The target was glutathione-specific gamma-glutamylcyclotransferase, an enzyme that breaks down glutathione. The site considered here brought together helices, strands and loops, with a mixture of charged, polar and hydrophobic side chains.

Target sequence: MYPGEGTPKATWIFGYGSLVWRPDFEFAERRAGFLRDRARRFWQGSTDHRGVPGRPGRVVTLVPEAGALCFGTAYRLSEANRESVLVGLDYRERGGFTRERVPVYFCEEGRATGESVSAVLYVATEANSNYLGPATLENMARQISQSRGPSGPNVEYVIRLAEALREMGAEDDQVFALEARLHALD

The binder was a nanobody, numbered here sequentially along its chain rather than by an antibody scheme.

Starting sequence: QVKLQESGGGLVQPGGSLRLSCASSVPLLVLTEMGWYRQAPGKQRELVAGINNVGRTKYADSVKGRFTISRDDAKNTVFLQMNSLTTEDTAVYYCNARLLGVGESQDYWGQGTQVTVSS

In silico complex, binder last:
Amino acid sequence: MYPGEGTPKATWIFGYGSLVWRPDFEFAERRAGFLRDRARRFWQGSTDHRGVPGRPGRVVTLVPEAGALCFGTAYRLSEANRESVLVGLDYRERGGFTRERVPVYFCEEGRATGESVSAVLYVATEANSNYLGPATLENMARQISQSRGPSGPNVEYVIRLAEALREMGAEDDQVFALEARLHALD
Amino acid sequence: QVKLQESGGGLVQPGGSLRLSCASSVPLLVLTEMGWYRQAPGKQRELVAGINNVGRTKYADSVKGRFTISRDDAKNTVFLQMNSLTTEDTAVYYCNARLLGVGESQDYWGQGTQVTVSS
Repeated sequence: MYPGEGTPKATWIFGYGSLVWRPDFEFAERRAGFLRDRARRFWQGSTDHRGVPGRPGRVVTLVPEAGALCFGTAYRLSEANRESVLVGLDYRERGGFTRERVPVYFCEEGRATGESVSAVLYVATEANSNYLGPATLENMARQISQSRGPSGPNVEYVIRLAEALREMGAEDDQVFALEARLHALD
Repeated sequence: QVKLQESGGGLVQPGGSLRLSCASSVPLLVLTEMGWYRQAPGKQRELVAGINNVGRTKYADSVKGRFTISRDDAKNTVFLQMNSLTTEDTAVYYCNARLLGVGESQDYWGQGTQVTVSS
């Protein structure tokens, strides 16, 4: 018998960036949900997928913000996949992302169901060497419109995230405002 | 940073066999998928075989039954056993690995190893 084989606790991962539309791992369950008191902000620089060194793109992180809701997707990991996914994501922590456990409130078409789970997420803080911090909507849109990396243009990241949030009935002021500005710059 | 080093390519007669190796600079456990792609002159790079972090494999139709991908986690190495080779298998073979990312996953590529099937 394997040590620790009692009833295993489910492991949930919360995605608020590209994991919302492209998790890149197998999962047993997928649910829309939101965080409380956290805001999604395009304040993290990307030098390795949506930009290059010296010309970073902008991707999302989370910041504390009382009263805010941050919509995204919760994934329950399959038992077979659990260790590899967690080890791989923790390897990413060496690049300045911090692992946290937070409550995620499930929703359907943007409305809370009353159910919640404890989920793991990863966030870049001001300590991250690629953290860019706040900028005006116009400056962020301009930077995003001009940035490209190995994963493709930074514009695609915003468009895909906006589409995914819209499909789940979620609200997000910065994502949709950026989408609109990027279309106007087109 | 993930570095991949291929070996085992070479010249082989039709009907012969070769075994390619791809050594990873990081434990295979941190990679969600590894695989082999190939590119013949004048053609686009195509998937040959893949193996994910739970051991599930996939193969291009043209190599099913002839090629076998496998992994050895203790050696941080993925292998491609190629049997019953034909001239259509001549190509540069590239190892690929995918590192799972919080923002987005990252692909890494080896420099490639030449496989030539010729009489």

All structures and binding changes were computed, not measured, and reflect how a model judged each variant's interface. Each trial was built on and compared with the best design so far, called the reference. The first reference was the starting nanobody, which the model could not place reliably on the target.

## Trial 1: positions 29 and 52

The swaps L29E in CDR1 and N52I in CDR2 came out behind in the prediction. One put a charge in place of a hydrocarbon side chain, and the other removed a polar amide. Neither design had a dependable placement, so contacts could not explain the difference, and the starting sequence remained the reference.

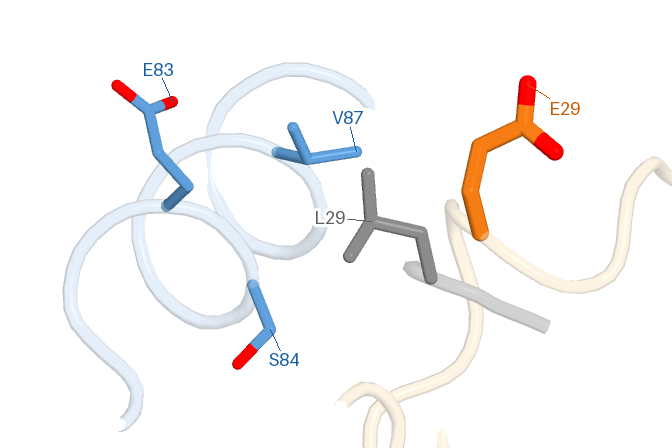
L29E near target Glu83, Ser84 and Val87, with the old side chain in gray, the new one in orange and target residues in blue. The close-ups each come from a single predicted structure, whose polar contacts are dashed; the discussion ignores those that don't recur across predictions.

## Trial 2: position 104

With E104G in CDR3, the nanobody came out ahead in the prediction and became the reference. It now had a defined position, in which the backbone of Gly104 hydrogen-bonded to target Ser18 and His49. Glycine lacks a side chain and can adopt backbone angles that other residues resist, so it probably let the loop approach more closely than glutamate had.

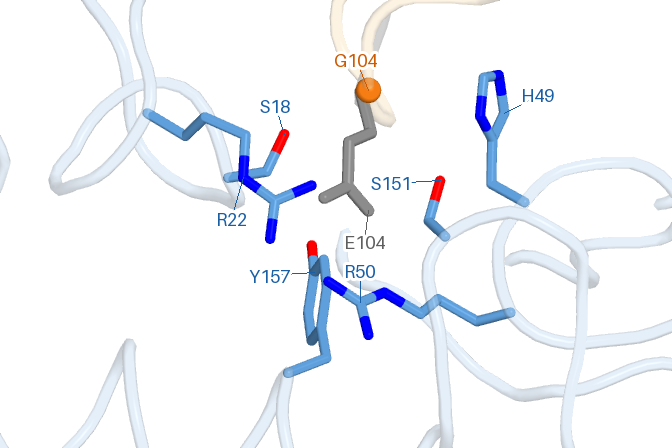
E104G with target Ser18, Arg22, His49, Arg50, Ser151 and Tyr157.

## Trial 3: positions 29 and 106

Combining L29Y with Q106H in CDR3 left the variant far behind in the prediction. In the reference, binder Leu29 lay against Glu83, Ser84 and Val87 of a target helix, its backbone hydrogen-bonded to Ser84, while binder Gln106 only grazed target Asp48 and His49. The variant could not be placed with confidence. Either new ring may have fitted poorly, and both swaps were dropped.

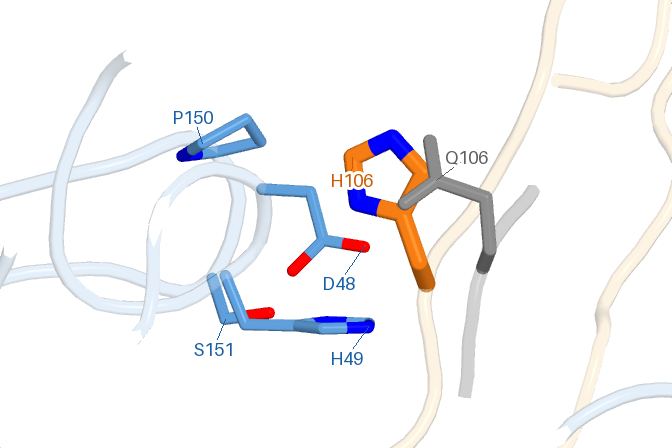
Q106H with target Asp48, His49, Pro150 and Ser151.

## Trial 4: positions 101 and 105

G101R and S105G, both in CDR3, together came out far behind in the prediction and were discarded. Binder Gly101 had sat at the edge of contact with target Leu19, Leu89, Arg92 and Glu93, and binder Ser105 had touched and hydrogen-bonded to target Asp24. No reliable arrangement survived. Arginine may have crowded a narrow space, while glycine removed a hydroxyl well suited to a carboxylate partner.

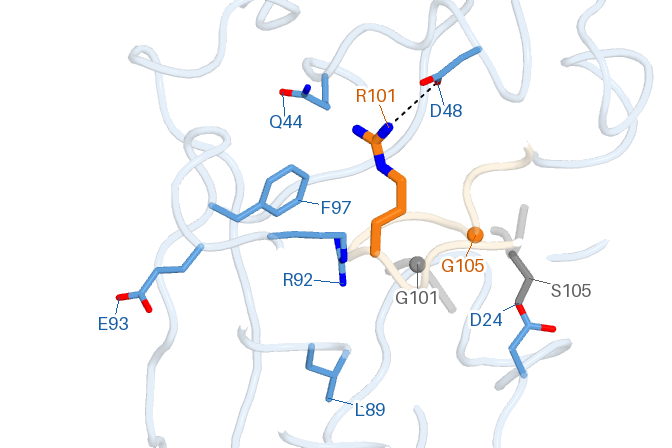
G101R and S105G with target residues including Asp24, Leu89, Arg92 and Glu93.

## Trial 5: positions 104 and 106

The prediction put G104H with Q106Y far behind the reference, which was retained. The backbone bonds from binder Gly104 to target Ser18 and His49 gave way to an uncertain complex. As with the original glutamate, a side chain at 104 may have obstructed the loop, although Tyr106 could also have been responsible.

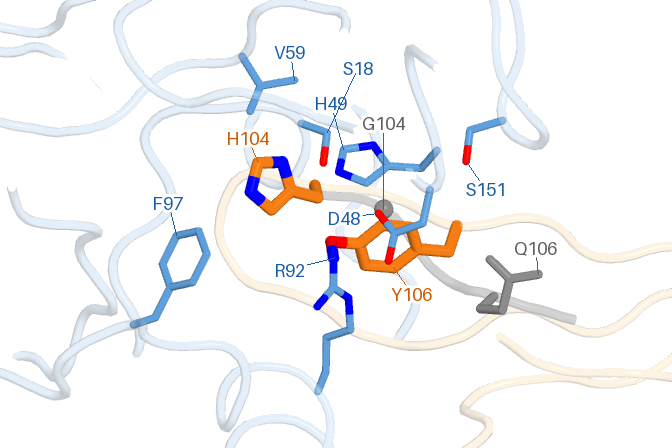
G104H and Q106Y with target residues including Ser18, Asp48, His49 and Arg92.

## Trial 6: positions 101 and 103

A variant carrying G101V and G103A also came out far behind in the prediction and was set aside. Both glycines had made only faint contact, Gly103 with target Ser18, His49 and Glu93. Even these modest additions left the nanobody without a settled position. Lost flexibility or crowding at either site could account for that.

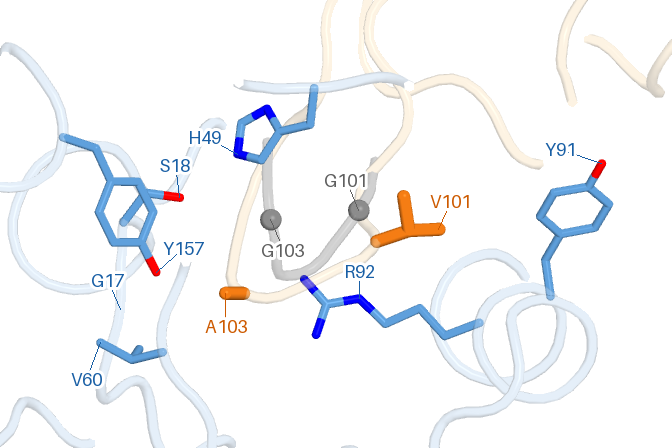
G101V and G103A with target residues including Ser18, His49, Val60 and Arg92.

## Trial 7: positions 100 and 105

The CDR3 pair L100D and S105A fell far behind in the prediction and was not kept. Binder Leu100 had rested against target Asp24, Phe25 and Leu89, whereas the variant had no trustworthy placement. Aspartate would have brought a negative charge beside two hydrophobic residues and another acid, and alanine could not replace the serine's hydrogen bond to target Asp24. Either change was a plausible cause.

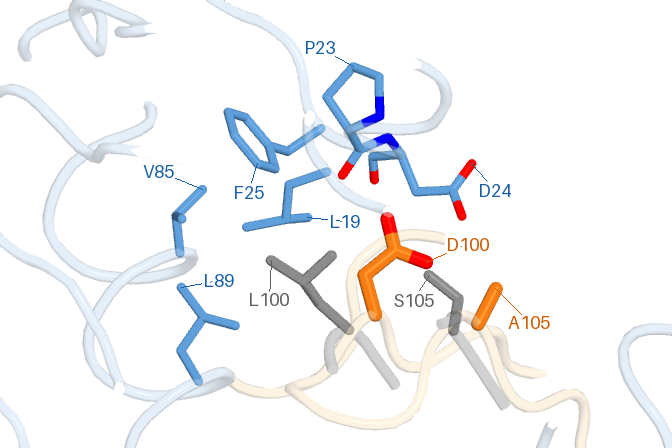
L100D and S105A, laid onto the earlier design's pose, with target residues including Asp24, Phe25 and Leu89.

## Trial 8: position 29

On its own, L29Q came out far behind in the prediction, so leucine stayed. Where binder Leu29 had met target Glu83, Ser84 and Val87, the model no longer found a convincing fit. Glutamine is similar in size but polar, which suggested that this helix face preferred an aliphatic partner. The earlier glutamate and tyrosine results were consistent with that reading.

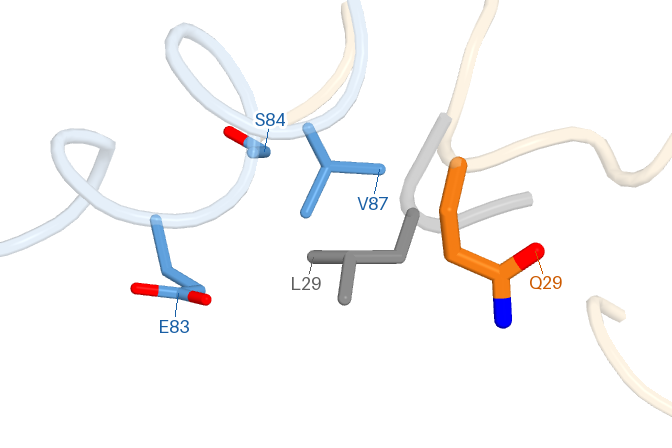
L29Q with target Glu83, Ser84 and Val87.

## Trial 9: position 99

The single CDR3 swap L99F landed far behind in the prediction and was rejected. Binder Leu99 had nestled against target Tyr91 and Arg92, but with phenylalanine the whole placement became uncertain. Because both side chains are hydrophobic, the likely problem was shape, with a larger, flat ring unable to occupy the leucine's space.

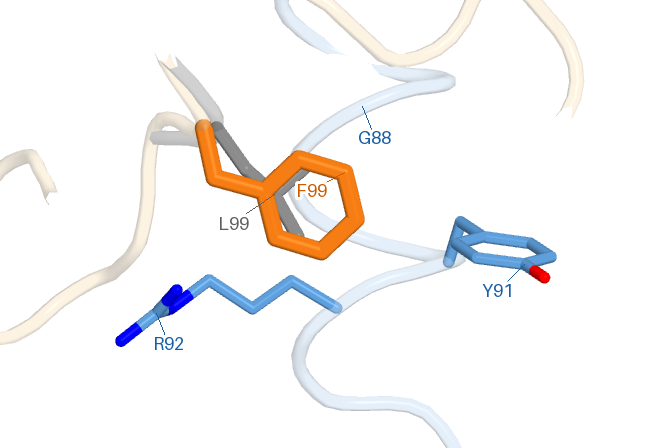
L99F with target Gly88, Tyr91 and Arg92.

## Trial 10: positions 29 and 106

L29I with Q106D came out far ahead in the prediction and became the reference. Binder Ile29 kept the contacts with target Glu83 and Ser84, including the backbone hydrogen bond, but lost Val87. Where glutamine had made only glancing contact, binder Asp106 hydrogen-bonded to target His49 and lay against target Arg92, forming a salt bridge with it.

Elsewhere, binder Arg56 and Ser105 lost close packing with target Glu26 and Asp24, respectively. The new charge pairing was the likeliest source of the gain, though neither swap was tested alone.

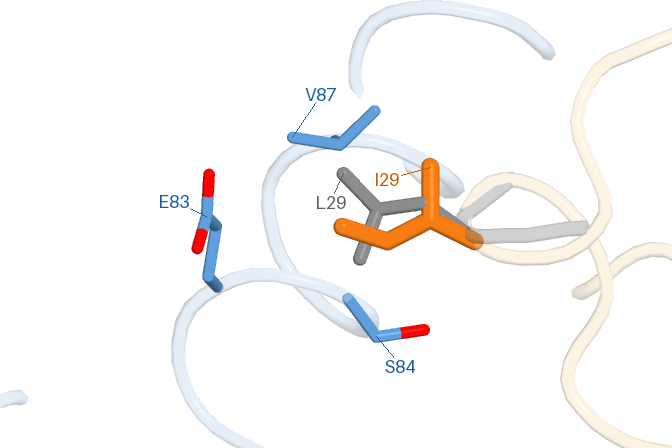
L29I with target Glu83, Ser84 and Val87.

## Trial 11: positions 30, 100 and 104

Together, V30I in CDR1 and L100P and G104E in CDR3 came out far behind in the prediction, and none was kept. In the reference, binder Val30 met target Tyr91, Leu100 met target Asp24, Phe25 and Leu89, and the Gly104 backbone bonded to target His49. The variant could not be positioned reliably. Proline would have shortened a hydrophobic anchor and constrained the loop, while Glu104 reversed the swap that had first given a defined complex.

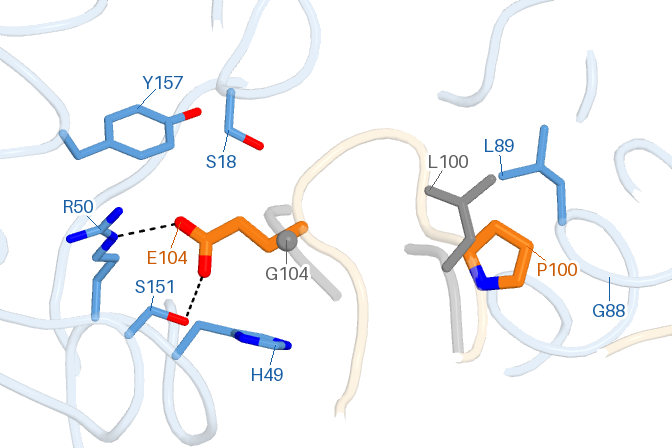
L100P and G104E with target residues including Ser18, His49 and Leu89.

## Trial 12: positions 53 and 103

Pairing N53S in CDR2 with G103Y put the variant ahead in the prediction, and both swaps were carried forward. Binder Ser53 preserved the asparagine's hydrogen bond to target Ser84 with less packing, and binder Ile29 lost contact with target Glu83.

Binder Tyr103 reached much further than glycine had, lying against target Gln44, His49, Val59 and Phe97 and hydrogen-bonding to the backbone of Val60. A ring tipped with a hydroxyl suited this partly hydrophobic, partly polar recess and probably supplied the gain. Since 103 accepted a large residue, Val101 became the stronger suspect in trial 6.

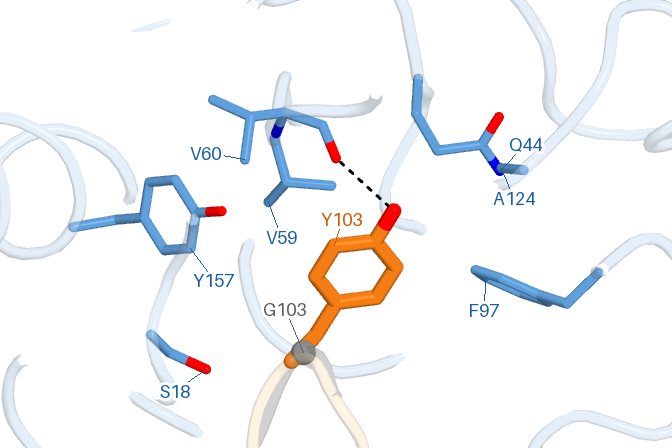
G103Y with target residues including Gln44, Val59, Val60 and Phe97.

## Trial 13: positions 52, 54 and 102

The CDR2 swaps N52T and V54A, with V102I in CDR3, came out ahead in the prediction and formed the new reference. Binder Asn52 had brushed target Glu26, whereas Thr52 made no lasting contact. Binder Ala54 still touched target Ala80 but gave up the valine's contact with Asn81.

Binder Ile102 retained the backbone hydrogen bonds to target Ser18 and Glu93 and the packing against Glu93, Phe97 and Tyr122, and it also reached Leu19. Its extra carbon may have filled this largely hydrophobic pocket better, although the CDR2 swaps could have contributed.

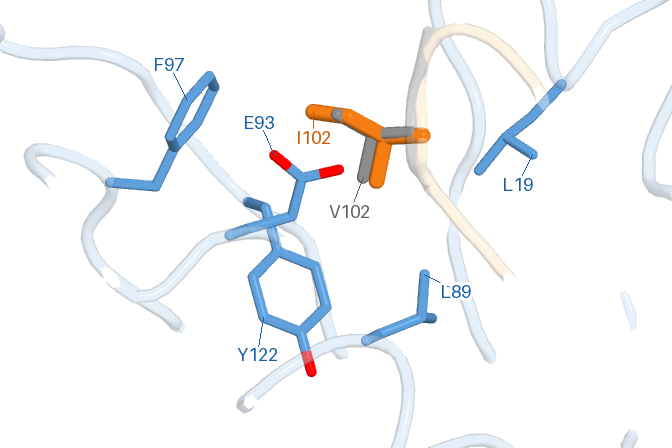
V102I with target Leu19, Leu89, Glu93, Phe97 and Tyr122.

## Trial 14: positions 101 and 102

G101L with I102V finished far behind in the prediction, leaving the reference unchanged. The light contacts of binder Gly101 and the pocket contacts of Ile102 were lost along with any dependable placement. Valine at 102 had been compatible with earlier complexes, so suspicion fell on Leu101. Like arginine and valine before it, leucine probably needed more room than target Leu19, Leu89, Arg92 and Glu93 allowed.

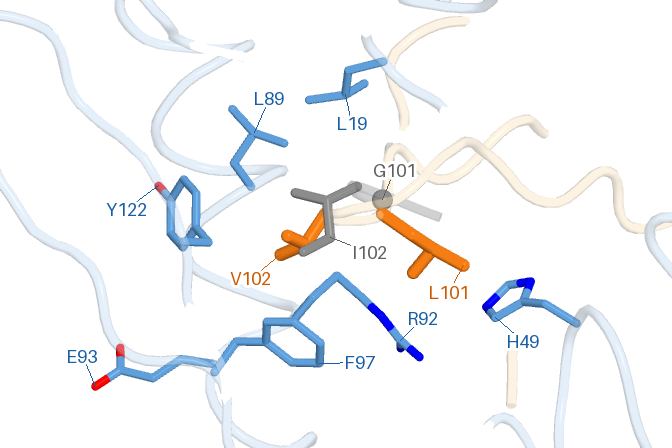
G101L and I102V with target residues including Leu19, Arg92, Glu93 and Phe97.

## Trial 15: positions 30 and 33

The CDR1 swaps V30I and E33K came out about level in the prediction and were not adopted. Binder Ile30 met target Tyr91 as valine had, suggesting that it had not caused the setback in trial 11. Binder Glu33 had made no steady contact, and Lys33 only skimmed target Asp24. Binder Arg98 gained a salt bridge to that aspartate while binder Val26 lost contact with target Tyr91, changes that may have offset each other.

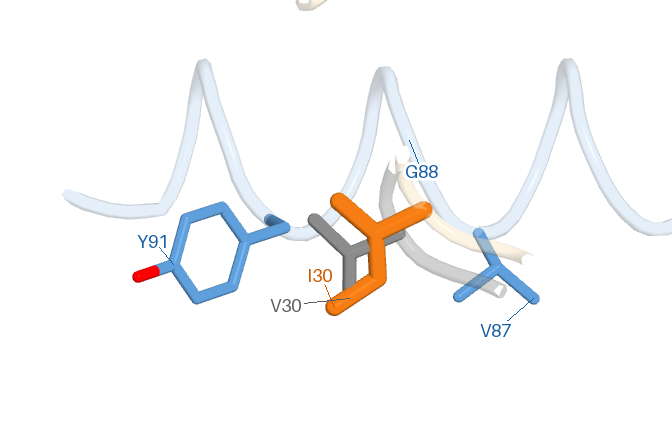
V30I with target Val87, Gly88 and Tyr91.

## The resulting design

The best design was the one from trial 13, carrying L29I, N52T, N53S, V54A, V102I, G103Y, E104G and Q106D. It came out far ahead of the start in the prediction, with a confidently modelled interface.

Final sequence: QVKLQESGGGLVQPGGSLRLSCASSVPLIVLTEMGWYRQAPGKQRELVAGITSAGRTKYADSVKGRFTISRDDAKNTVFLQMNSLTTEDTAVYYCNARLLGIYGSDDYWGQGTQVTVSS

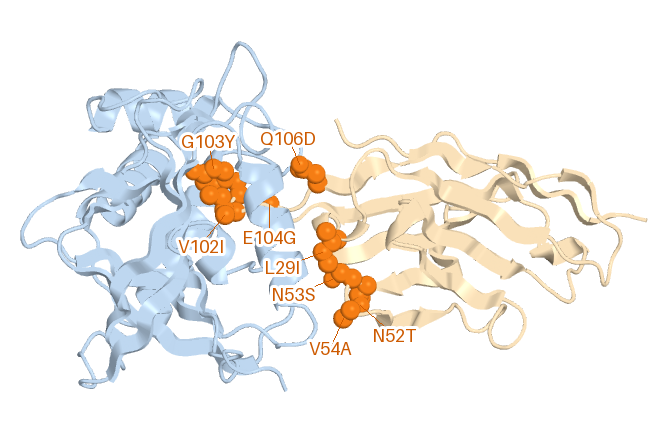
The whole final complex, with the target in pale blue, the binder in pale orange and side chains that differ from the start as orange spheres.

## What the predictions favored

CDR3 carried most of the modelled interface. The predictions favored leucine at binder position 99, against target Gly88, Tyr91 and Arg92, and at 100, against target Asp24, Phe25, Val85 and Leu89. Isoleucine suited the pocket at 102 and tyrosine the recess at 103, flanked by glycines at 101 and 104. Binder Ser105 supplied a hydroxyl for target Asp24, and Asp106 a carboxylate for target His49 and Arg92.

Around that loop, the favored binder had an aliphatic residue at 29 and a hydrogen-bonding one at 53, both beside target Ser84. Binder Val26 and Val30 covered target Tyr91, Ala54 touched target Ala80, and Arg56 formed a salt bridge with target Glu26.

The clearest things to avoid, each isolated by a single swap, were glutamine at binder position 29, phenylalanine at 99 and glutamate at 104. On the weaker evidence of combined swaps, the predictions also disfavored any side chain at 101, aspartate or proline at 100, loss of the hydroxyl at 105 and rings at 29, 104 or 106.